Antibody Fv variants against the CWC22 MI domain

The target was the MI domain of the pre-mRNA-splicing factor CWC22 homolog from Caenorhabditis elegans.

Target sequence: AFRREVYLTMQSSLDYQEAAHKLLKMKIPDSMQNELCAMLVDCCAQQRTYERFYGMLIERFCRLRLEYQQYFEKLCQDTYSTIHRIDITKLRNLARLIAHLLSTDAIDWKILADMKM

Starting Fv, with heavy (H:) and light (L:) chains each numbered sequentially: VH: EVQLVQSGAEVKKPGASVKVSCKASGYTSTDVIMHWVRQAPGQGLEWIGGIRVNKGVTKYRQKFQGRVTMTADTSTSTVYMELSSLRSEDTAVYYCARQDDSDDSYYYYGDLAVWGQGTLVTVSS VL: DVQVTQSPSSLSASVGDRVTITCRSSQSLEVNPRTNALSWYLHKPGKAPQLLIYEASNRFSGVPDRFSGSGSGTDFTLTISSLQPEDFATYYCMQNLLYPYTFGQGTKVEIK

Predicted starting complex, target first:
Amino acid sequence: AFRREVYLTMQSSLDYQEAAHKLLKMKIPDSMQNELCAMLVDCCAQQRTYERFYGMLIERFCRLRLEYQQYFEKLCQDTYSTIHRIDITKLRNLARLIAHLLSTDAIDWKILADMKM
Amino acid sequence: EVQLVQSGAEVKKPGASVKVSCKASGYTSTDVIMHWVRQAPGQGLEWIGGIRVNKGVTKYRQKFQGRVTMTADTSTSTVYMELSSLRSEDTAVYYCARQDDSDDSYYYYGDLAVWGQGTLVTVSS
Amino acid sequence: DVQVTQSPSSLSASVGDRVTITCRSSQSLEVNPRTNALSWYLHKPGKAPQLLIYEASNRFSGVPDRFSGSGSGTDFTLTISSLQPEDFATYYCMQNLLYPYTFGQGTKVEIK
């Protein structure tokens, strides 16, 4: 139910600003906030190709609160630690997402020090 | 550089429909939102609606809901706006415009960064 | 709908003058701290509008540095520090916080 509502919100929105507005107006309890963040990353990864919609949406959340930024930083690090299990399409989308978030300073470059580049 | 080229001027009678095209050239991605804005004589700019090109999702200003349809043909990099049940008040220059959508690391938060040249639609009774 | 109102509706100025145009929104346009969903456009007869300023204060690529934007919340300002002959045009603010996007009524800048 929660995952379906978030998914439909993203698919029916014209742009990332509309999606962000709708998601923020949902009564998402604090216990579900990290699930929301995981869903945003997962939806980005599952697209046929990388879409800026998700990069912009996730960036917006990173800038709203430090807790969101920290969740997305951890999700990026977890992606790195499981890279060998991720299919190539998802990996390419996630790489583009991480590049976007780093290039816009939405997440801290410090996460690269923990990733063996 | 991305350019937007619109179809030519149209003269229509009240009650008719018009379909304006907007073709993108240069570097183009389907990961874009295309907007339509009009300016009636002596008036300001008025947002009509927009379309998320790769998904076909549309949003229209309420006053046009039911009369406007926006579509996209990704194979030709062309979006269309069709306005039906035309009235004399619909006489205007119609512009397509797109949000900045670059694959470079640059991101602009500005809306309506690239504009078509405009299409004059005249509705005469 | 979010309304934005510009002032003045027109003004006359000479080349070299400092010009200030204001835009007031019916509600806050703050997206997050320091980010406001307000943009400025220049429009000349017979030409397409041109983006000047996005997010209240950021100059779009290629826009001369004599154009600057400021303000937050509900009150915003476009400033042209030294008016040039090519700057005589109509200027519009637009909010893009919520659909439908809405423009101010425009400010016509005319040569004195």

All structures and binding changes described here were computed predictions, and none was measured.

The first variant combined H:V57L in CDR-H2 with H:Y109K in CDR-H3 and was predicted to leave the complex about as stable as the starting design, which remained the reference. The leucine extended the valine's contact with target Ser12 to Ser13 and Leu14. The lysine gave up the tyrosine's packing against target Met56 and only grazed Tyr16, so gains and losses may have cancelled.

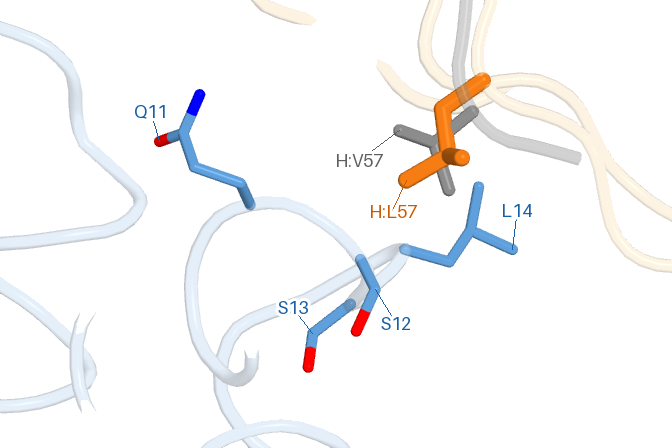
H:V57L beside target Gln11 to Leu14, with the old side chain in gray, the new one in orange and target residues in blue. Here and below, any dashes link polar atoms that lie close in one sampled model; the text counts only contacts that most of the models share.

Pairing H:R52M in CDR-H2 with L:Y101R in CDR-L3 made little difference to predicted stability, and neither was kept. H:Arg52 had hydrogen-bonded to the backbone of target Met10 and Ser13, rested against Leu14 and Phe53, and formed a salt bridge with Glu51. Methionine merely brushed target Leu14. Meanwhile L:Arg101 replaced a hydrogen bond to target Asp15 with a salt bridge, which may have compensated.

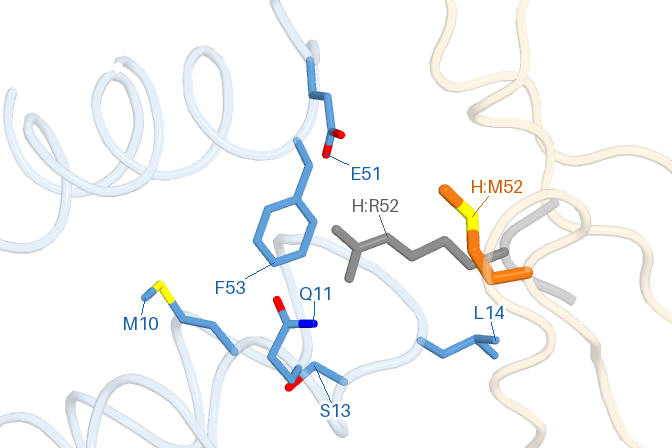
H:R52M with target Met10, Ser13, Leu14, Glu51 and Phe53.

H:K55L in CDR-H2 and H:Q99L in CDR-H3 were together predicted to destabilize the complex and were dropped. H:Leu55 traded the lysine's hydrogen bond to target Gln47 and salt bridge with Glu51 for packing against Gln11. Position H:99 stayed marginal, shifting from target Asp15 to Arg52, while L:Tyr101 lost its bond to target Asp15. The cost could not be assigned to either substitution alone.

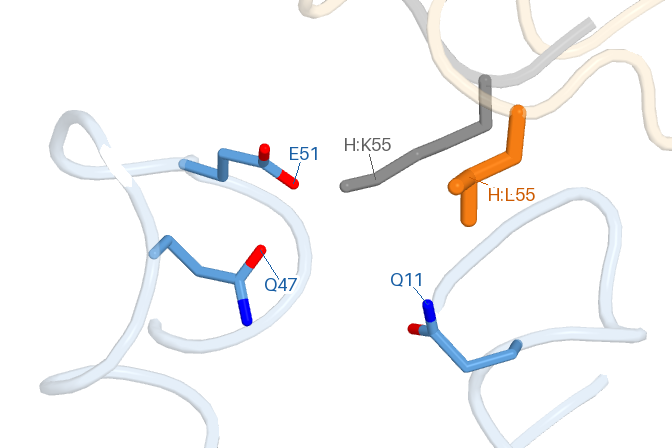
H:K55L with target Gln11, Gln47 and Glu51.

A variant carrying H:I33L in CDR-H1 and H:R52W was predicted to destabilize the complex greatly and was discarded. H:Ile33 had lain against target Leu14 and Asp15, on the same loop that H:Arg52 held. Neither new residue could be placed reliably. A rigid indole or a differently branched leucine might crowd that loop, but the contacts could not confirm it.

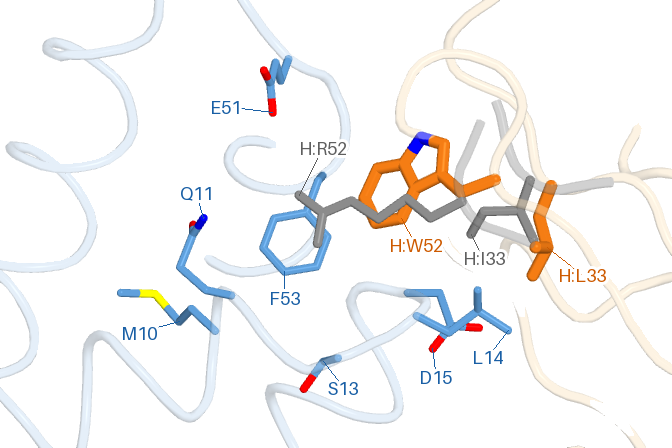
H:R52W and H:I33L with target Met10, Ser13, Leu14, Asp15 and Glu51.

With H:K59R in CDR-H2 and H:Y107I in CDR-H3, predicted stability was essentially unchanged, and the reference stood. Arginine did what lysine had done, touching target Leu14 and pairing with Glu18 while lying near the like charge of Lys22. H:Ile107 lost the tyrosine's contact with target Met56, but its backbone bonded to target Arg52.

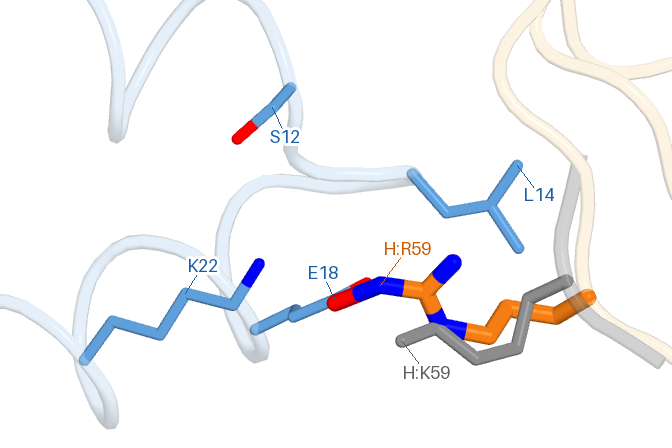
H:K59R with target Leu14, Glu18 and Lys22.

H:V32Y in CDR-H1 and H:D101N in CDR-H3 were predicted to stabilize the complex slightly, and this variant became the reference. The tyrosine just reached target Arg52, where valine had made no steady contact, and the asparagine lost the aspartate's faint contact with the same residue. A backbone hydrogen bond appeared between H:Ser105 and target Arg52, so the benefit may have come indirectly through loop shape.

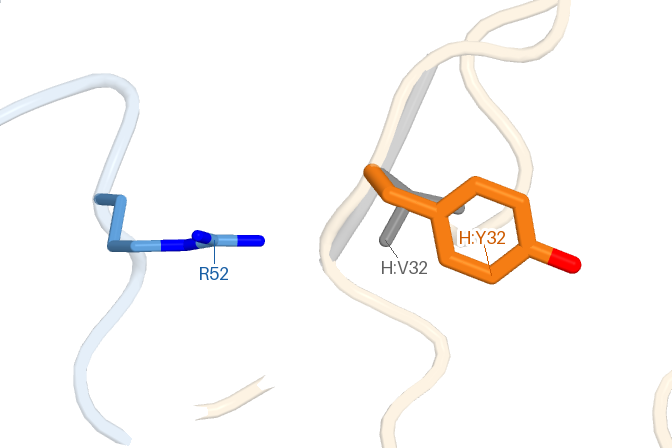
H:V32Y beside target Arg52.

In CDR-L1, the pair L:N32V and L:P33W was predicted to destabilize the complex and was not retained. Both original residues had touched target Arg63, the proline only lightly. The valine instead met target Leu64, and the tryptophan lay against Ala20 and Arg60. H:Ser105 lost its bond to target Arg52 and L:Tyr99 its packing against target Asp15, suggesting that the added bulk shifted the binder.

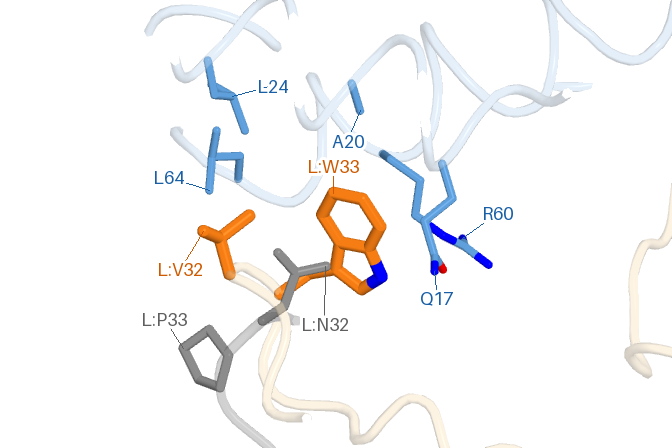
L:N32V and L:P33W with target Ala20, Arg60 and Leu64, the old binder overlaid on the new pose.

The CDR-H2 substitutions H:K55I and H:V57T were predicted to stabilize the complex slightly and were carried forward. Like the earlier leucine, H:Ile55 exchanged polar contacts with target Gln47 and Glu51 for packing against Gln11. Threonine, similar to valine in shape but bearing a hydroxyl, kept the contact with target Ser12 and added a hydrogen bond to the Gln11 backbone. That bond plausibly helped, and the lysine's salt bridge appeared dispensable.

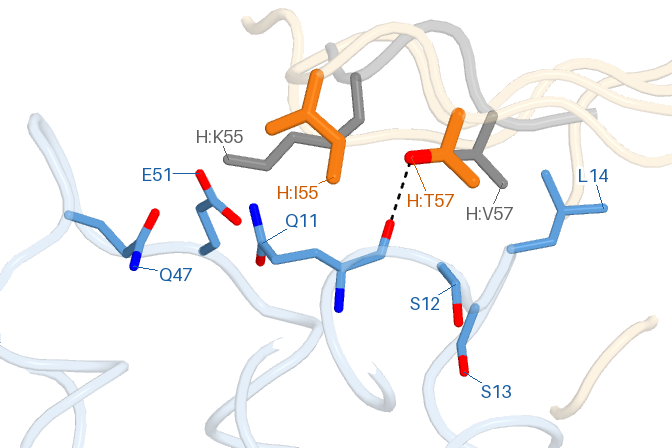
H:V57T and H:K55I with target Gln11, Ser12, Gln47 and Glu51.

Combining H:S105Y in CDR-H3 with L:V31Q in CDR-L1 had no clear effect on predicted stability, so the reference stayed. H:Tyr105 lost the serine's backbone bond to target Arg52 and scarcely reached Arg96. L:Gln31 only skimmed target Gln17 and Arg60, giving up the valine's packing and backbone bond to the latter. A new bond from the H:Tyr107 backbone to target Arg52 may have helped offset these losses.

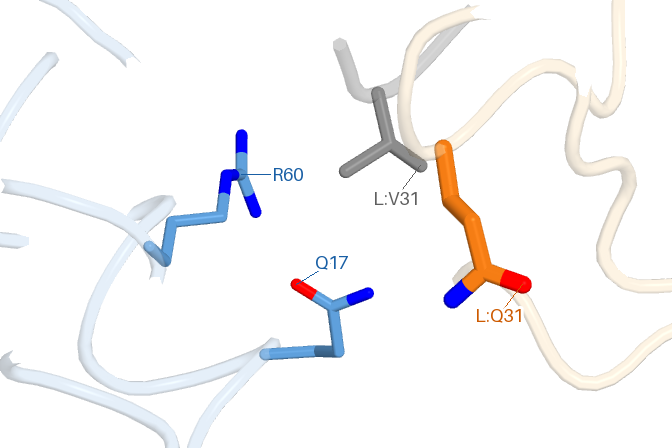
L:V31Q with target Gln17 and Arg60.

H:G50I in CDR-H2, made together with H:Y106M in CDR-H3, was predicted to destabilize the complex severely, and both were rejected. H:Gly50 had been just within reach of target Leu14, while H:Tyr106 had rested on target Met56, His100 and Thr104. The new pose was too uncertain to interpret. Crowding near target Leu14 and loss of the aromatic ring were both possible causes.

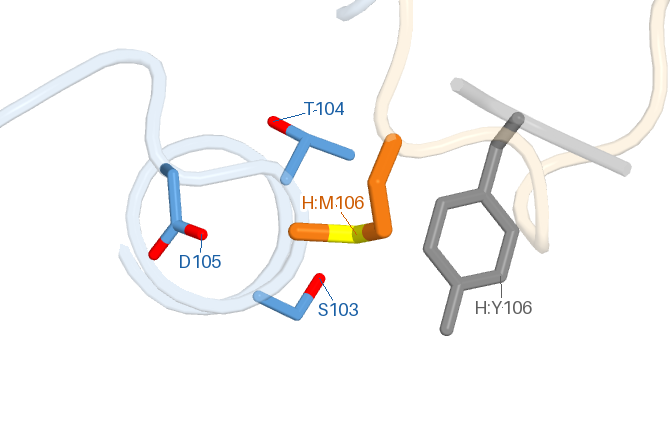
H:Y106M with target Ser103, Thr104 and Asp105, the old binder overlaid on the new pose.

Within CDR-H3, H:S105G and H:G110L were predicted to stabilize the complex, giving a new reference. Where glycine had made no lasting contact, H:Leu110 packed against target Asp15, Tyr16 and Gln17, probably filling empty space with nonpolar surface. H:Gly105 lost the serine's backbone bond to target Arg52, but H:Tyr107 took over that role and also packed against target Met56. The L:Leu97 backbone gained a bond to target Gln17.

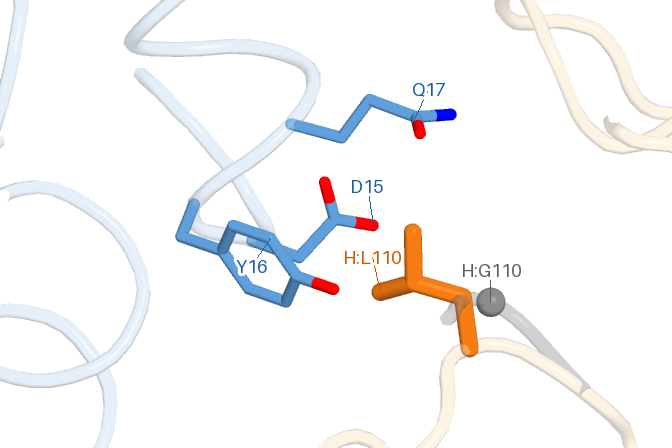
H:G110L with target Asp15, Tyr16 and Gln17.

The reversion H:T57V, combined with H:Y107R, was predicted neither to stabilize nor to destabilize the complex appreciably and was not adopted. Valine lost the bond to the target Gln11 backbone. H:Arg107 preserved the backbone bond to target Arg52 and the packing against Met56, exchanged His100 for Thr104, and gained a salt bridge with Glu59. The nearby positive charge of target Arg63 may have limited that gain.

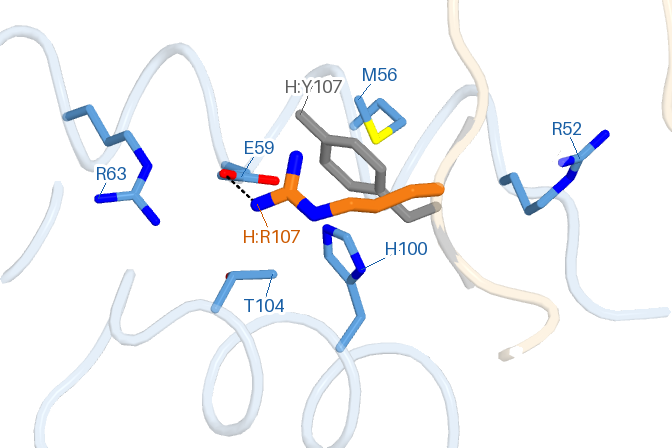
H:Y107R with target Arg52, Met56, Glu59 and Arg63.

The CDR-H3 variant with H:D104S and H:Y106G was predicted to destabilize the complex slightly and was set aside. Position H:104 had no persistent target contact in either form. H:Tyr106 had packed against target Arg96, Ala99 and His100, with a backbone bond to His100, whereas glycine only grazed target Arg52. Losing the ring was the likelier cause, perhaps softened by new packing of H:Tyr109 against target Asp15 and Tyr16.

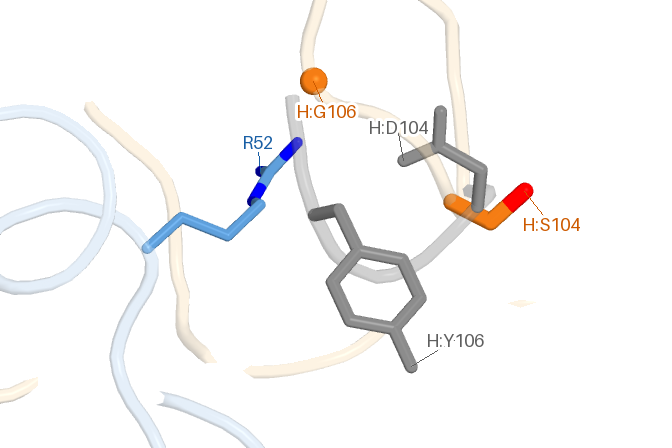
H:Y106G and H:D104S with target Arg52, the old binder overlaid on the new pose.

Restoring glycine through H:L110G, alongside L:N32D, was predicted to destabilize the complex, and the reference was retained. The packing against target Asp15, Tyr16 and Gln17 disappeared, as did the H:Tyr107 backbone bond to target Arg52. Position L:32 made no steady contact before or after, which pointed to the missing leucine, although an effect of the added charge could not be excluded.

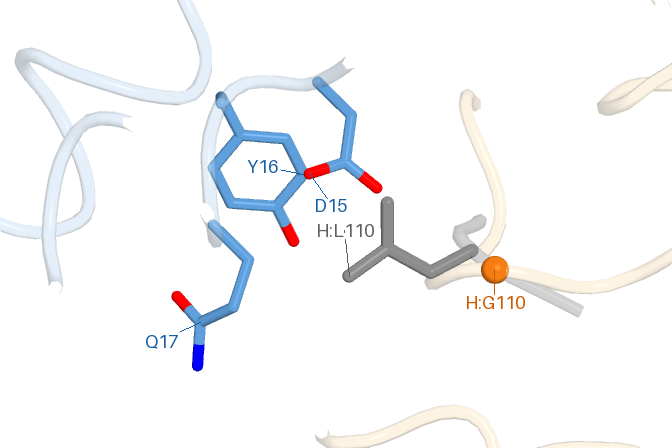
H:L110G with target Asp15, Tyr16 and Gln17.

Together, H:Y106G and H:L110N were predicted to destabilize the complex and were not kept. Glycine lost the tyrosine's hold on target Arg96, Ala99 and His100. H:Asn110 hydrogen-bonded to target Asp15 and still touched Gln17, but no longer packed against Tyr16. Because the earlier variant containing H:Y106G had suffered only slightly, this suggested that a polar bond did not replace the leucine's packing.

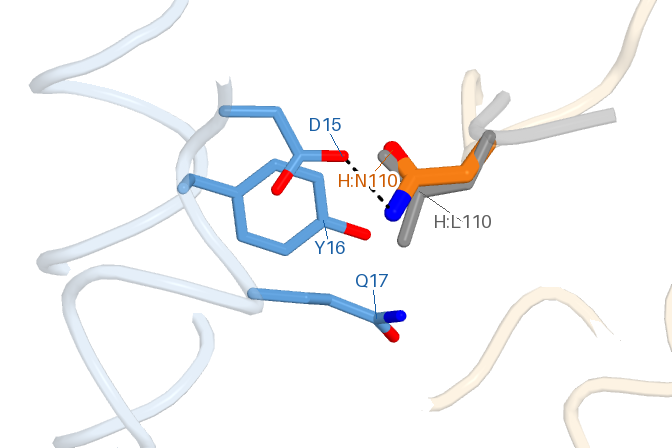
H:L110N with target Asp15, Tyr16 and Gln17.

The best design carried H:V32Y, H:K55I, H:V57T, H:D101N, H:S105G and H:G110L, with the light chain unchanged. These substitutions were predicted to stabilize the complex greatly relative to the start, and the interface was modelled with confidence.

Final sequence: VH: EVQLVQSGAEVKKPGASVKVSCKASGYTSTDYIMHWVRQAPGQGLEWIGGIRVNIGTTKYRQKFQGRVTMTADTSTSTVYMELSSLRSEDTAVYYCARQDNSDDGYYYYLDLAVWGQGTLVTVSS VL: DVQVTQSPSSLSASVGDRVTITCRSSQSLEVNPRTNALSWYLHKPGKAPQLLIYEASNRFSGVPDRFSGSGSGTDFTLTISSLQPEDFATYYCMQNLLYPYTFGQGTKVEIK

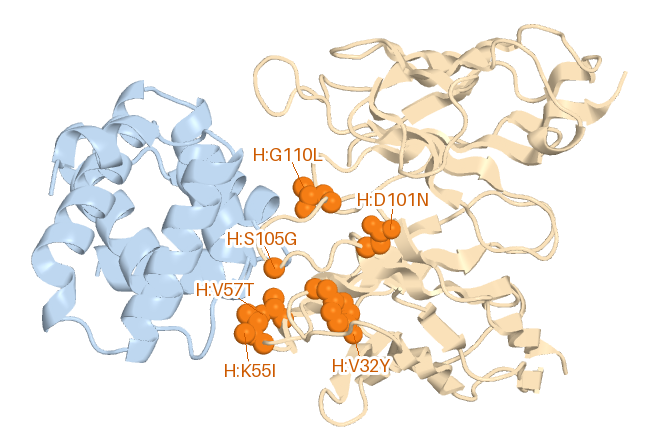
The final complex, with the target in pale blue, the binder in pale orange and side chains that differ from the start as orange spheres.

The predictions favored a binder that covered the target from Met10 to Glu18. That meant a nonpolar side chain such as leucine at H:110 against target Asp15 to Gln17 and, more modestly, H:Ile55 with a hydrogen-bonding H:Thr57 at target Gln11 and Ser12. H:Ile33 and H:Arg52 packed against target Leu14, a positive residue at H:59 paired with target Glu18, and L:Tyr99 and L:Tyr101 hydrogen-bonded to target Asp15. Elsewhere, the preferred design met target Arg52 with acidic H:Asp31 and H:Asp100, laid H:Tyr107 and H:Tyr108 against target Met56, and kept an aromatic ring at H:106 against target Arg96, Ala99 and His100.

The predictions disfavored variants with glycine at H:106, glycine or asparagine at H:110, and the pairs L:N32V with L:P33W and H:K55L with H:Q99L. The pairs most worth avoiding were H:I33L with H:R52W and H:G50I with H:Y106M, both of which put bulkier residues near target Leu14. Since every variant changed two positions, preferences at any single position remained inferences.